# A minibinder against a Bacteroides MaoC-like domain

The binder covered a surface of a Bacteroides MaoC-like domain-containing protein made up of an exposed strand edge, neighbouring helices and loops. All structures and effects on binding reported here came from computation, not experiment.

Target sequence: MLRIGEIYETDLLVDYDEQVAFCDIIGDLNRLHRKHEDARVLINGMYSVCLIGGILSKLYPESINIQRSAKFIRPIYLDESYKVIVKLCDTVKDTGIGIVRVQVKDVKNRICLTVDTQIKNSRYFS

Starting binder, 83 residues: MAKVIVYFPAPREEAEKLARFVNEALRKRVGLEKPVETEIVSDEEGSRVVFYVPDERAMFVAFDAAASRFAERGIYEVEITWS

Folding the sequences together gives this model.
């Protein structure tokens, strides 16, 4: 359980076939998200946000999402290493709401994606 | 309810083109009969375009349309907010 100011760090794990299935489901046929020639494969932004959602669900089971925002800063590519850093920034006293920031960083420690979210879960944010 | 917010250093005329492009994608891919509520605020530094979309399906399509326009050019400043 994270305290205010503490972080949780893990790897961003992206499976190619799962991304293609995701893109097919949402109707994103952009060739940039599929294997082509020797070019790097760009990860679909919404898929990356969904993967972060999965990480958050493991950290805070049975949470209610109050609000979430995502800012896409740098591309994320398949088969490259990225760290996911989850920080509990604050809690809203007596509401059960936690303010959580997630950052995805590349091997040069540059921010690629920031997700800011408000999560209601009285078990973890009293 | 959700919002897709696009920030880019472009004048209002270009923001209006983007708004039409995104709303056409919403019409074609989601089947919306009318354009969604769209706000454009422009100044000397650029434009901010806000799409108010009814559900997550529309949010995904609006984001995808906007992001795809910028991804190949290396410009990647799109924000989404949802609940």
């Amino acid at each position: 359980m994270l305290r205010i100011g503490e972080i949780y760090e893990t790897d961003l794990l992206v499976d190619y076939d799962e991304q293609v299935a995701f893109c097919d489901i949402i109707g994103d046929l952009n060739r940039l998200h599929r294997k082509h020639e020797d070019a790097r494969v760009l990860i679909n932004g919404m898929y990356s946000v969904c993967l972060i959602g999965g990480i958050l669900s493991k950290l805070y089971p049975e949470s209610i999402n109050i609000q979430r925002s995502a800012k896409f800063i740098r591309p994320i590519y398949l088969d490259e290493s990225y760290k996911v850093i989850v920080k509990l920034c604050d809690t809203v006293k007596d509401t059960g709401i936690g303010i959580v920031r997630v950052q995805v960083k590349d091997v040069k420690n540059r921010i690629c994606l920031t997700v800011d979210t408000q999560i209601k879960n009285s078990r973890y944010f009293s | 309810m959700a919002k897709v917010i696009v920030y880019f250093p472009a004048p209002r005329e270009e923001a209006e083109k983007l708004a039409r492009f995104v709303n056409e994608a919403l019409r074609k891919r989601v089947g919306l009969e009318k354009p969604v509520e769209t706000e454009i605020v422009s100044d000397e530094e650029g434009s901010r375009v806000v799409f108010y979309v009814p559900d997550e399906r529309a949010m995904f399509v609006a984001f995808d349309a906007a992001a795809s326009r910028f991804a190949e050019r290396g410009i990647y400043e799109v924000e989404i907010t949802w609940s």

The binder's fourth strand paired with target Arg68, Ala70 and Phe72, while its second helix lay against target Asp28, Gly45 and Met46. Each design was made from, and compared with, the best design so far.

## The second helix and the paired strand

The first design combined Asp64Ala and Glu72Lys. Binder Asp64 had rested against the like-charged target Asp28, and binder Glu72 had no steady partner. The pair was predicted to hurt binding. No reliable bound arrangement emerged, so removing an apparent charge repulsion was not enough.

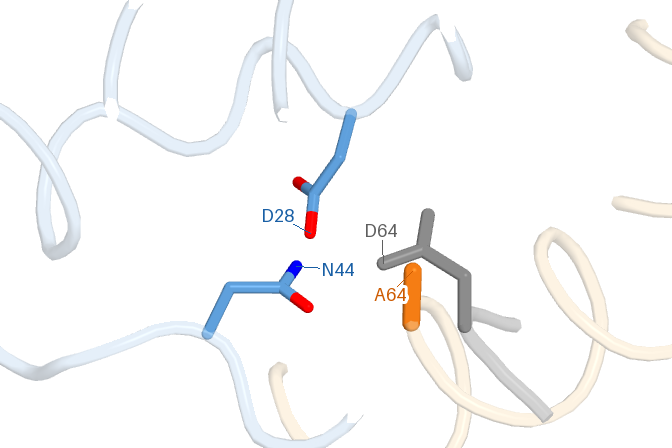
Asp64Ala beside target Asp28 and Asn44, with the old side chain gray, the new one orange and target residues blue. Only one of the repeated predictions is pictured each time, with dashes for its possible hydrogen bonds; some don't hold up in repeat predictions, and the text doesn't count them.

Phe63Ile, Glu79Asp and Ile80Thr followed. Binder Phe63 had touched target Gly45, Met46 and Phe72; Ile80 had touched target Met46, Ala70 and Phe72; and Glu79 had grazed the target strand. This design was predicted to bind worse. Its placement was uncertain, perhaps because two hydrophobic contacts were weakened together.

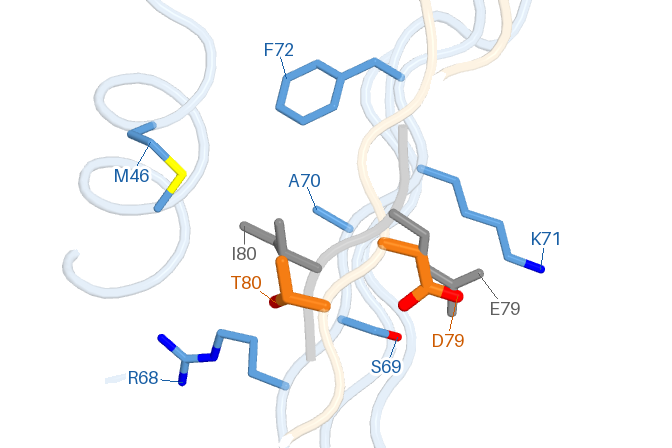
Ile80Thr and Glu79Asp near target Met46 and strand residues Arg68 to Phe72.

Asp64Asn and Ser83Lys changed the acid facing target Asp28 and a terminal residue that brushed target Ile66 and Gln67. With both in place, the binder was expected to bind about as before and was not kept. Asn64 hydrogen-bonded to target Asn44, and Lys83 stayed peripheral, suggesting that charge at position 64 mattered little.

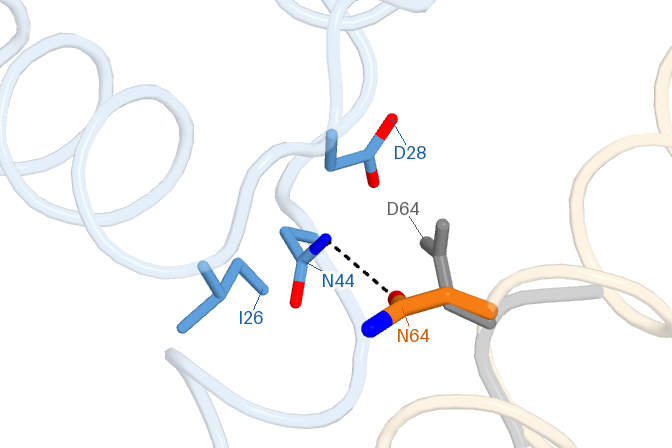
Asp64Asn among target Ile26, Asp28 and Asn44.

Arg29Tyr removed a side chain hydrogen-bonded to the backbone of target Ile26, and Phe63Ile again replaced the ring on target Met46. Predicted binding worsened. The binder had no dependable position, and either loss could have been responsible.

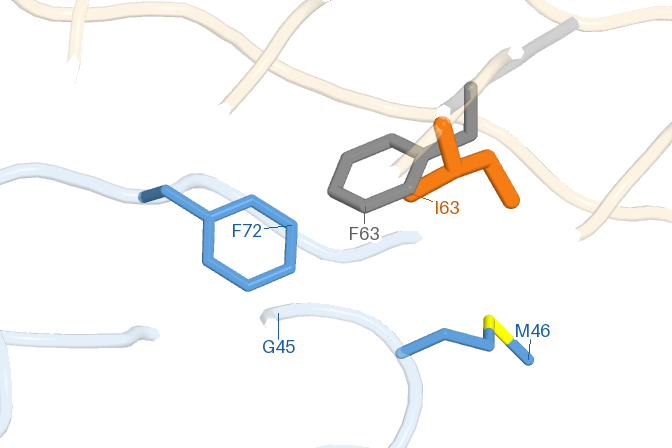
Phe63Ile beside target Gly45, Met46 and Phe72.

Ala67Phe and Glu77Gly altered a helix residue without steady contacts and a strand residue that only skimmed target Phe72. For modelled binding, the pair was highly beneficial, and this became the best design so far. Binder Phe67 packed against target Leu42, Asn44, Gly45 and Phe72, while Gly77 made a backbone hydrogen bond with target Phe72. Binder Glu72 and Glu79 gained hydrogen bonds to target Asn30 and Ser69, respectively. The ring probably filled vacant space and glycine may have eased strand pairing, but their contributions were not separated.

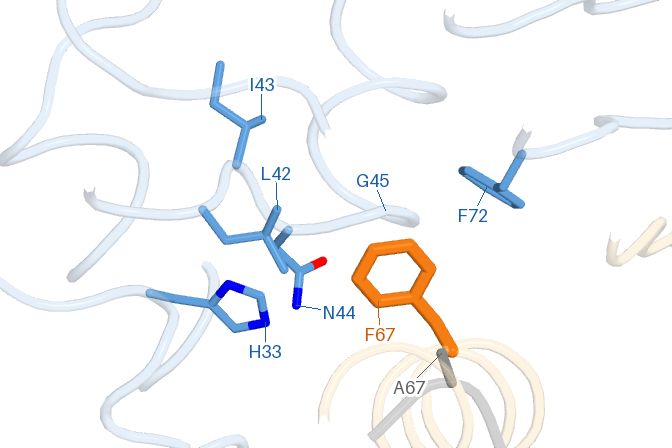
Ala67Phe among target His33, Leu42 to Gly45, and Phe72.

## The strand edge and the hydrophobic patch

Gly77Lys and Glu79Ile replaced the residues bonded to target Phe72 and Ser69. Together they were predicted to hurt binding severely. Both hydrogen bonds disappeared, although Ile79 touched target Lys71. A side chain at position 77 may have hindered the backbone's approach, as the original glutamate had also lacked that bond.

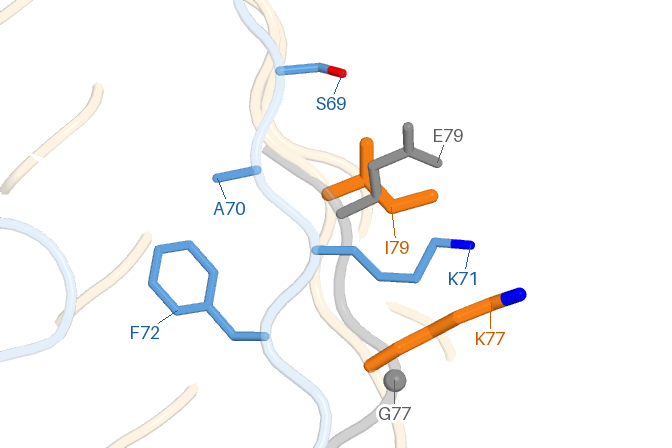
Glu79Ile and Gly77Lys along target Ser69 to Phe72.

Phe63Leu, Tyr76Trp and Thr81Asp came next. Binder Phe63 had lain on target Met46 and Phe72, Tyr76 on target Ile73 to Pro75, and Thr81 on target Gln67 and Ser69, hydrogen-bonding to the latter. The design was predicted to bind far worse. It could not be placed reliably; a smaller side chain at 63 or a new charge at 81 was a plausible cause.

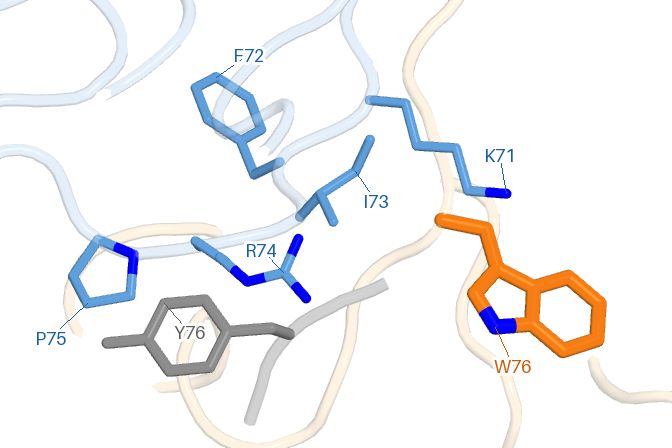
Tyr76Trp, laid onto the earlier design's pose, near target Lys71 to Pro75.

Phe63Asn and Asp64Ile exchanged polarity between neighbours. The ring had covered target Met46 and Phe72, while the acid had touched target Ile26 and Asp28 and hydrogen-bonded to target Asn44. Once both were substituted, the binder was expected to bind much more loosely. No credible complex resulted, plausibly because each side chain now mismatched its surroundings.

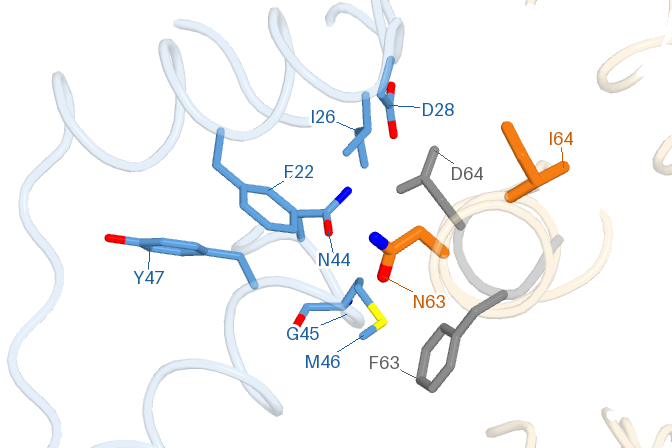
Phe63Asn and Asp64Ile, laid onto the earlier design's pose, near target Ile26, Asp28, Asn44 and Met46.

Phe60Met, Phe67Tyr and Ile80Val altered residues touching, respectively, target Ile26 and Met46, the target pocket around Leu42 and Gly45, and target Phe72. Computed binding worsened sharply. The binder's position became uncertain. Burying a tyrosine hydroxyl or shortening Ile80 may have been costly, but neither was tested alone.

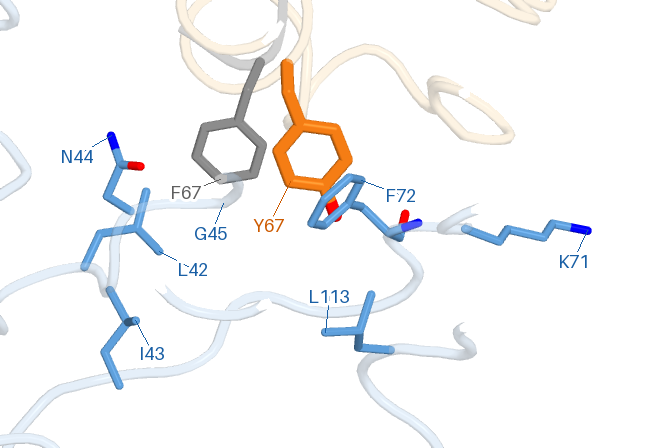
Phe67Tyr, laid onto the earlier design's pose, near target Leu42 to Gly45 and Phe72.

## The polar loop and the strand face

Ser68Tyr and Glu79Trp put large rings where the binder had grazed target Asp28 and Asn30 and hydrogen-bonded to target Ser69. The pair was strongly detrimental to predicted binding. Tyr68 packed against target Asn30 and Leu32, and Trp79 against target Ser69 to Lys71, but binder Glu72 lost its bond to target Asn30. Bulk may have displaced better-suited polar contacts.

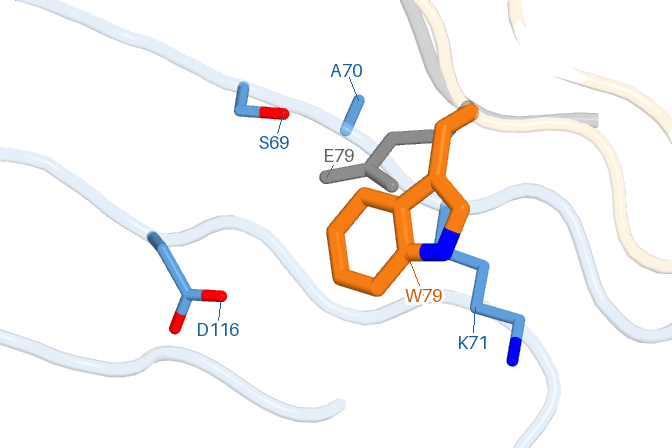
Glu79Trp near target Ser69, Ala70, Lys71 and Asp116.

Phe63Trp and Glu79Met changed the ring on target Met46 and Phe72 and the acid bonded to target Ser69. They seemed not to matter for modelled binding and were not retained. Trp63 additionally reached target Gly45 and Val49, while Met79 lay on target Ser69 and Lys71; binder Thr81 lost its hydrogen bond to target Ser69. Position 63 apparently accepted a larger aromatic, and the bond from Glu79 seemed dispensable.

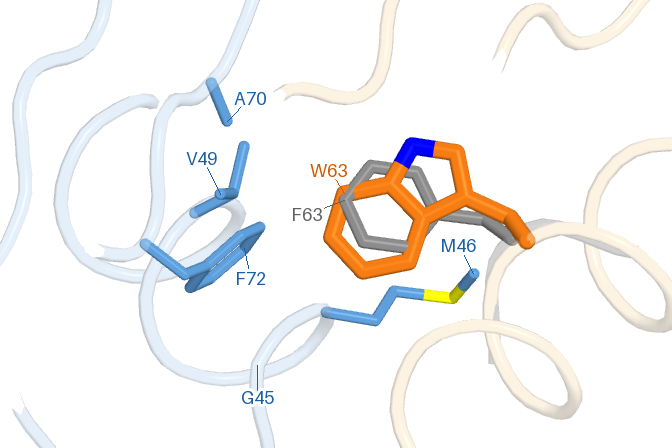
Phe63Trp among target Gly45, Met46, Val49, Ala70 and Phe72.

Arg57Gln, Glu72Met and Ser83Glu replaced residues that had bonded to the backbone of target Ile25, bonded to target Asn30 and brushed target Ile66, respectively. This design was predicted to bind much worse. No trustworthy arrangement was found, possibly because two polar anchors were changed at once.

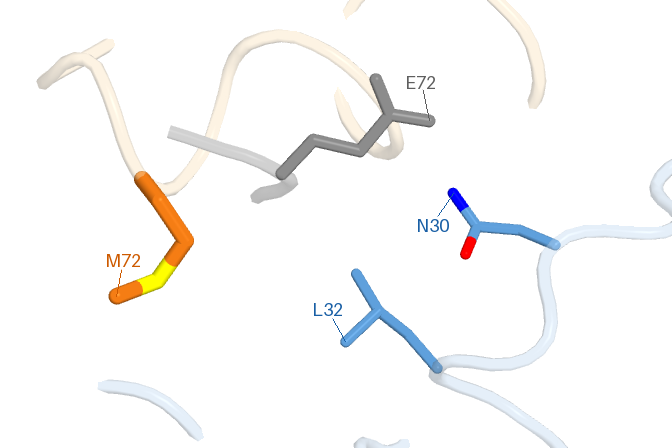
Glu72Met, laid onto the earlier design's pose, beside target Asn30 and Leu32.

## The rim of the interface

Phe60Met, Ser68Asn and Tyr76Trp were then combined. Binder Phe60 had touched target Ile26 and Met46, Ser68 had skimmed target Asp28 and Asn30, and Tyr76 had covered target Ile73 to Pro75. With these substitutions, the binder was predicted to bind more tightly and became the best design so far. Met60 packed against target Phe22 and Met46, Asn68 hydrogen-bonded to target Asp28 and His33, and Trp76 extended its coverage to target Leu42 and Phe72. A compact amide probably suited the polar loop, although no substitution was isolated. Met60 and Trp76 had each appeared in a poorer design, which suggested that their companions had caused those losses.

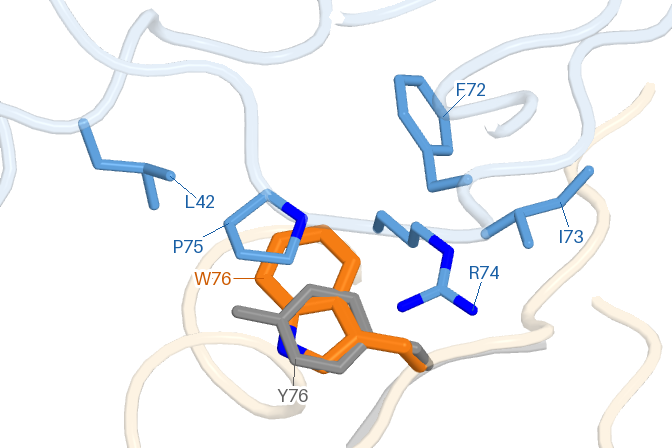
Tyr76Trp against target Leu42 and Phe72 to Pro75.

Arg57Phe and Val78Lys changed a residue now only grazing target Ile25 and another paired by its backbone with target Phe72. Predicted binding worsened greatly. Phe57 found no steady partner, and Lys78 kept the backbone bond, while binder Arg29 lost its bond to target Gly27 and Met60 left target Phe22. These shifts did not clearly explain so large a loss.

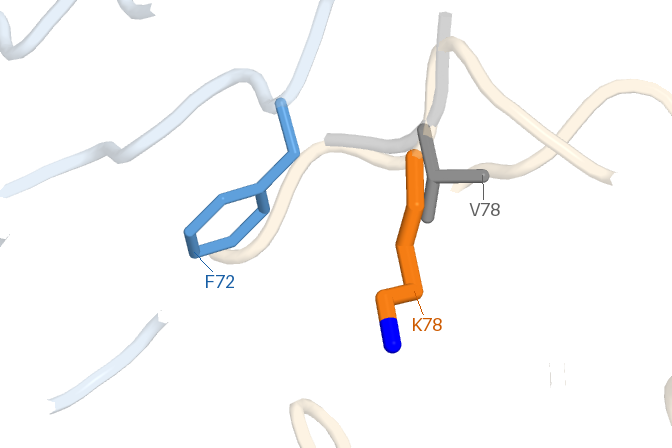
Val78Lys beside target Phe72.

Asp64Gly and Gly77Tyr replaced the residues hydrogen-bonded to target Asn44 and Phe72. For computed binding, the pair was very detrimental. Both bonds vanished, Tyr77 rested on target Lys71 and Phe72, and binder Phe67 lost contact with target His33 and Asn44. Glycine may have loosened the helix, while a side chain at 77 again appeared to obstruct pairing.

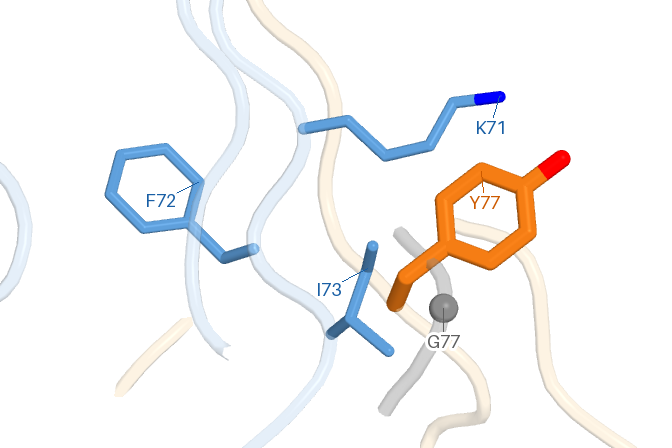
Gly77Tyr near target Lys71, Phe72 and Ile73.

Arg57Lys, Glu79Gln and Ser83Leu altered slight contacts with target Ile25 and Ile66, along with the acid touching target Ser69 and Lys71. They were predicted to make little difference to binding and were not kept. Lys57 had no steady contact, Gln79 preserved the hydrogen bond to target Ser69, and Leu83 touched target Gln67. These positions seemed to allow some variation.

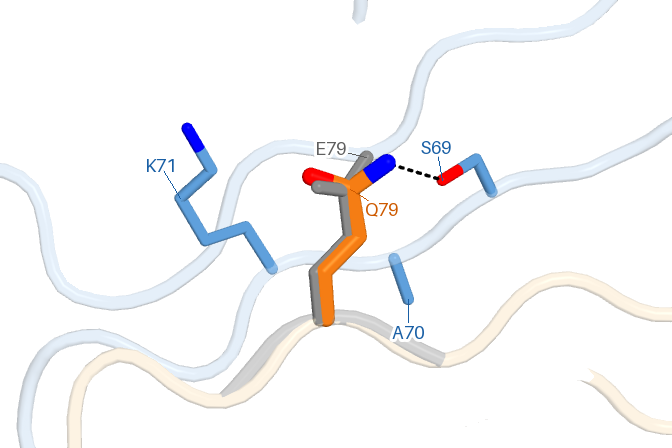
Glu79Gln beside target Ser69, Ala70 and Lys71.

## What the target favored

The best design overall carried Phe60Met, Ala67Phe, Ser68Asn, Tyr76Trp and Glu77Gly. Its modelled interface was confident, and it was predicted to bind far better than the start.

Final binder: MAKVIVYFPAPREEAEKLARFVNEALRKRVGLEKPVETEIVSDEEGSRVVFYVPDERAMMVAFDAAFNRFAERGIWGVEITWS

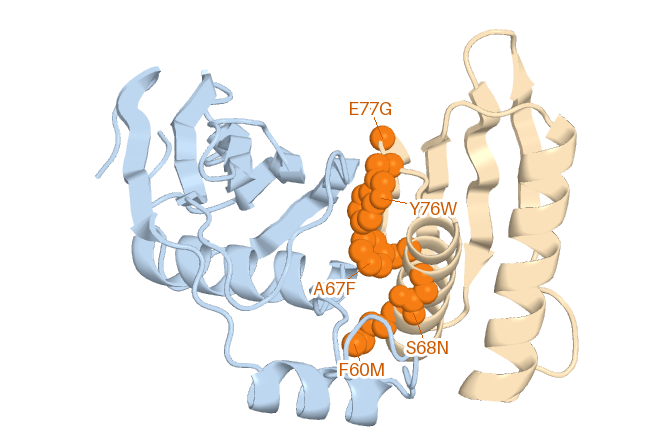
The final complex, with the target pale blue, the binder pale orange and side chains differing from the start as orange spheres.

The predictions favored backbone pairing with target Arg68, Ala70 and Phe72 through binder Trp82, Ile80, Val78 and Gly77. Beside this, they favored hydrophobic cover of target Leu42, Gly45, Met46 and Phe72: a large aromatic at binder position 63, phenylalanine at 67, methionine or phenylalanine at 60, and an aromatic at 76. The polar target residues Asp28, Asn30, His33 and Asn44 suited aspartate or asparagine at binder position 64, asparagine at 68 and glutamate at 72, with binder Arg29 bonding to the nearby target backbone. Position 79 accepted glutamate, glutamine or methionine.

Because substitutions always came in groups, the cautions remained inferences. The predictions disfavored non-aromatic residues at binder position 63, nonpolar ones at 64, any tested replacement for Gly77, and bulky rings at 68 and 79 together.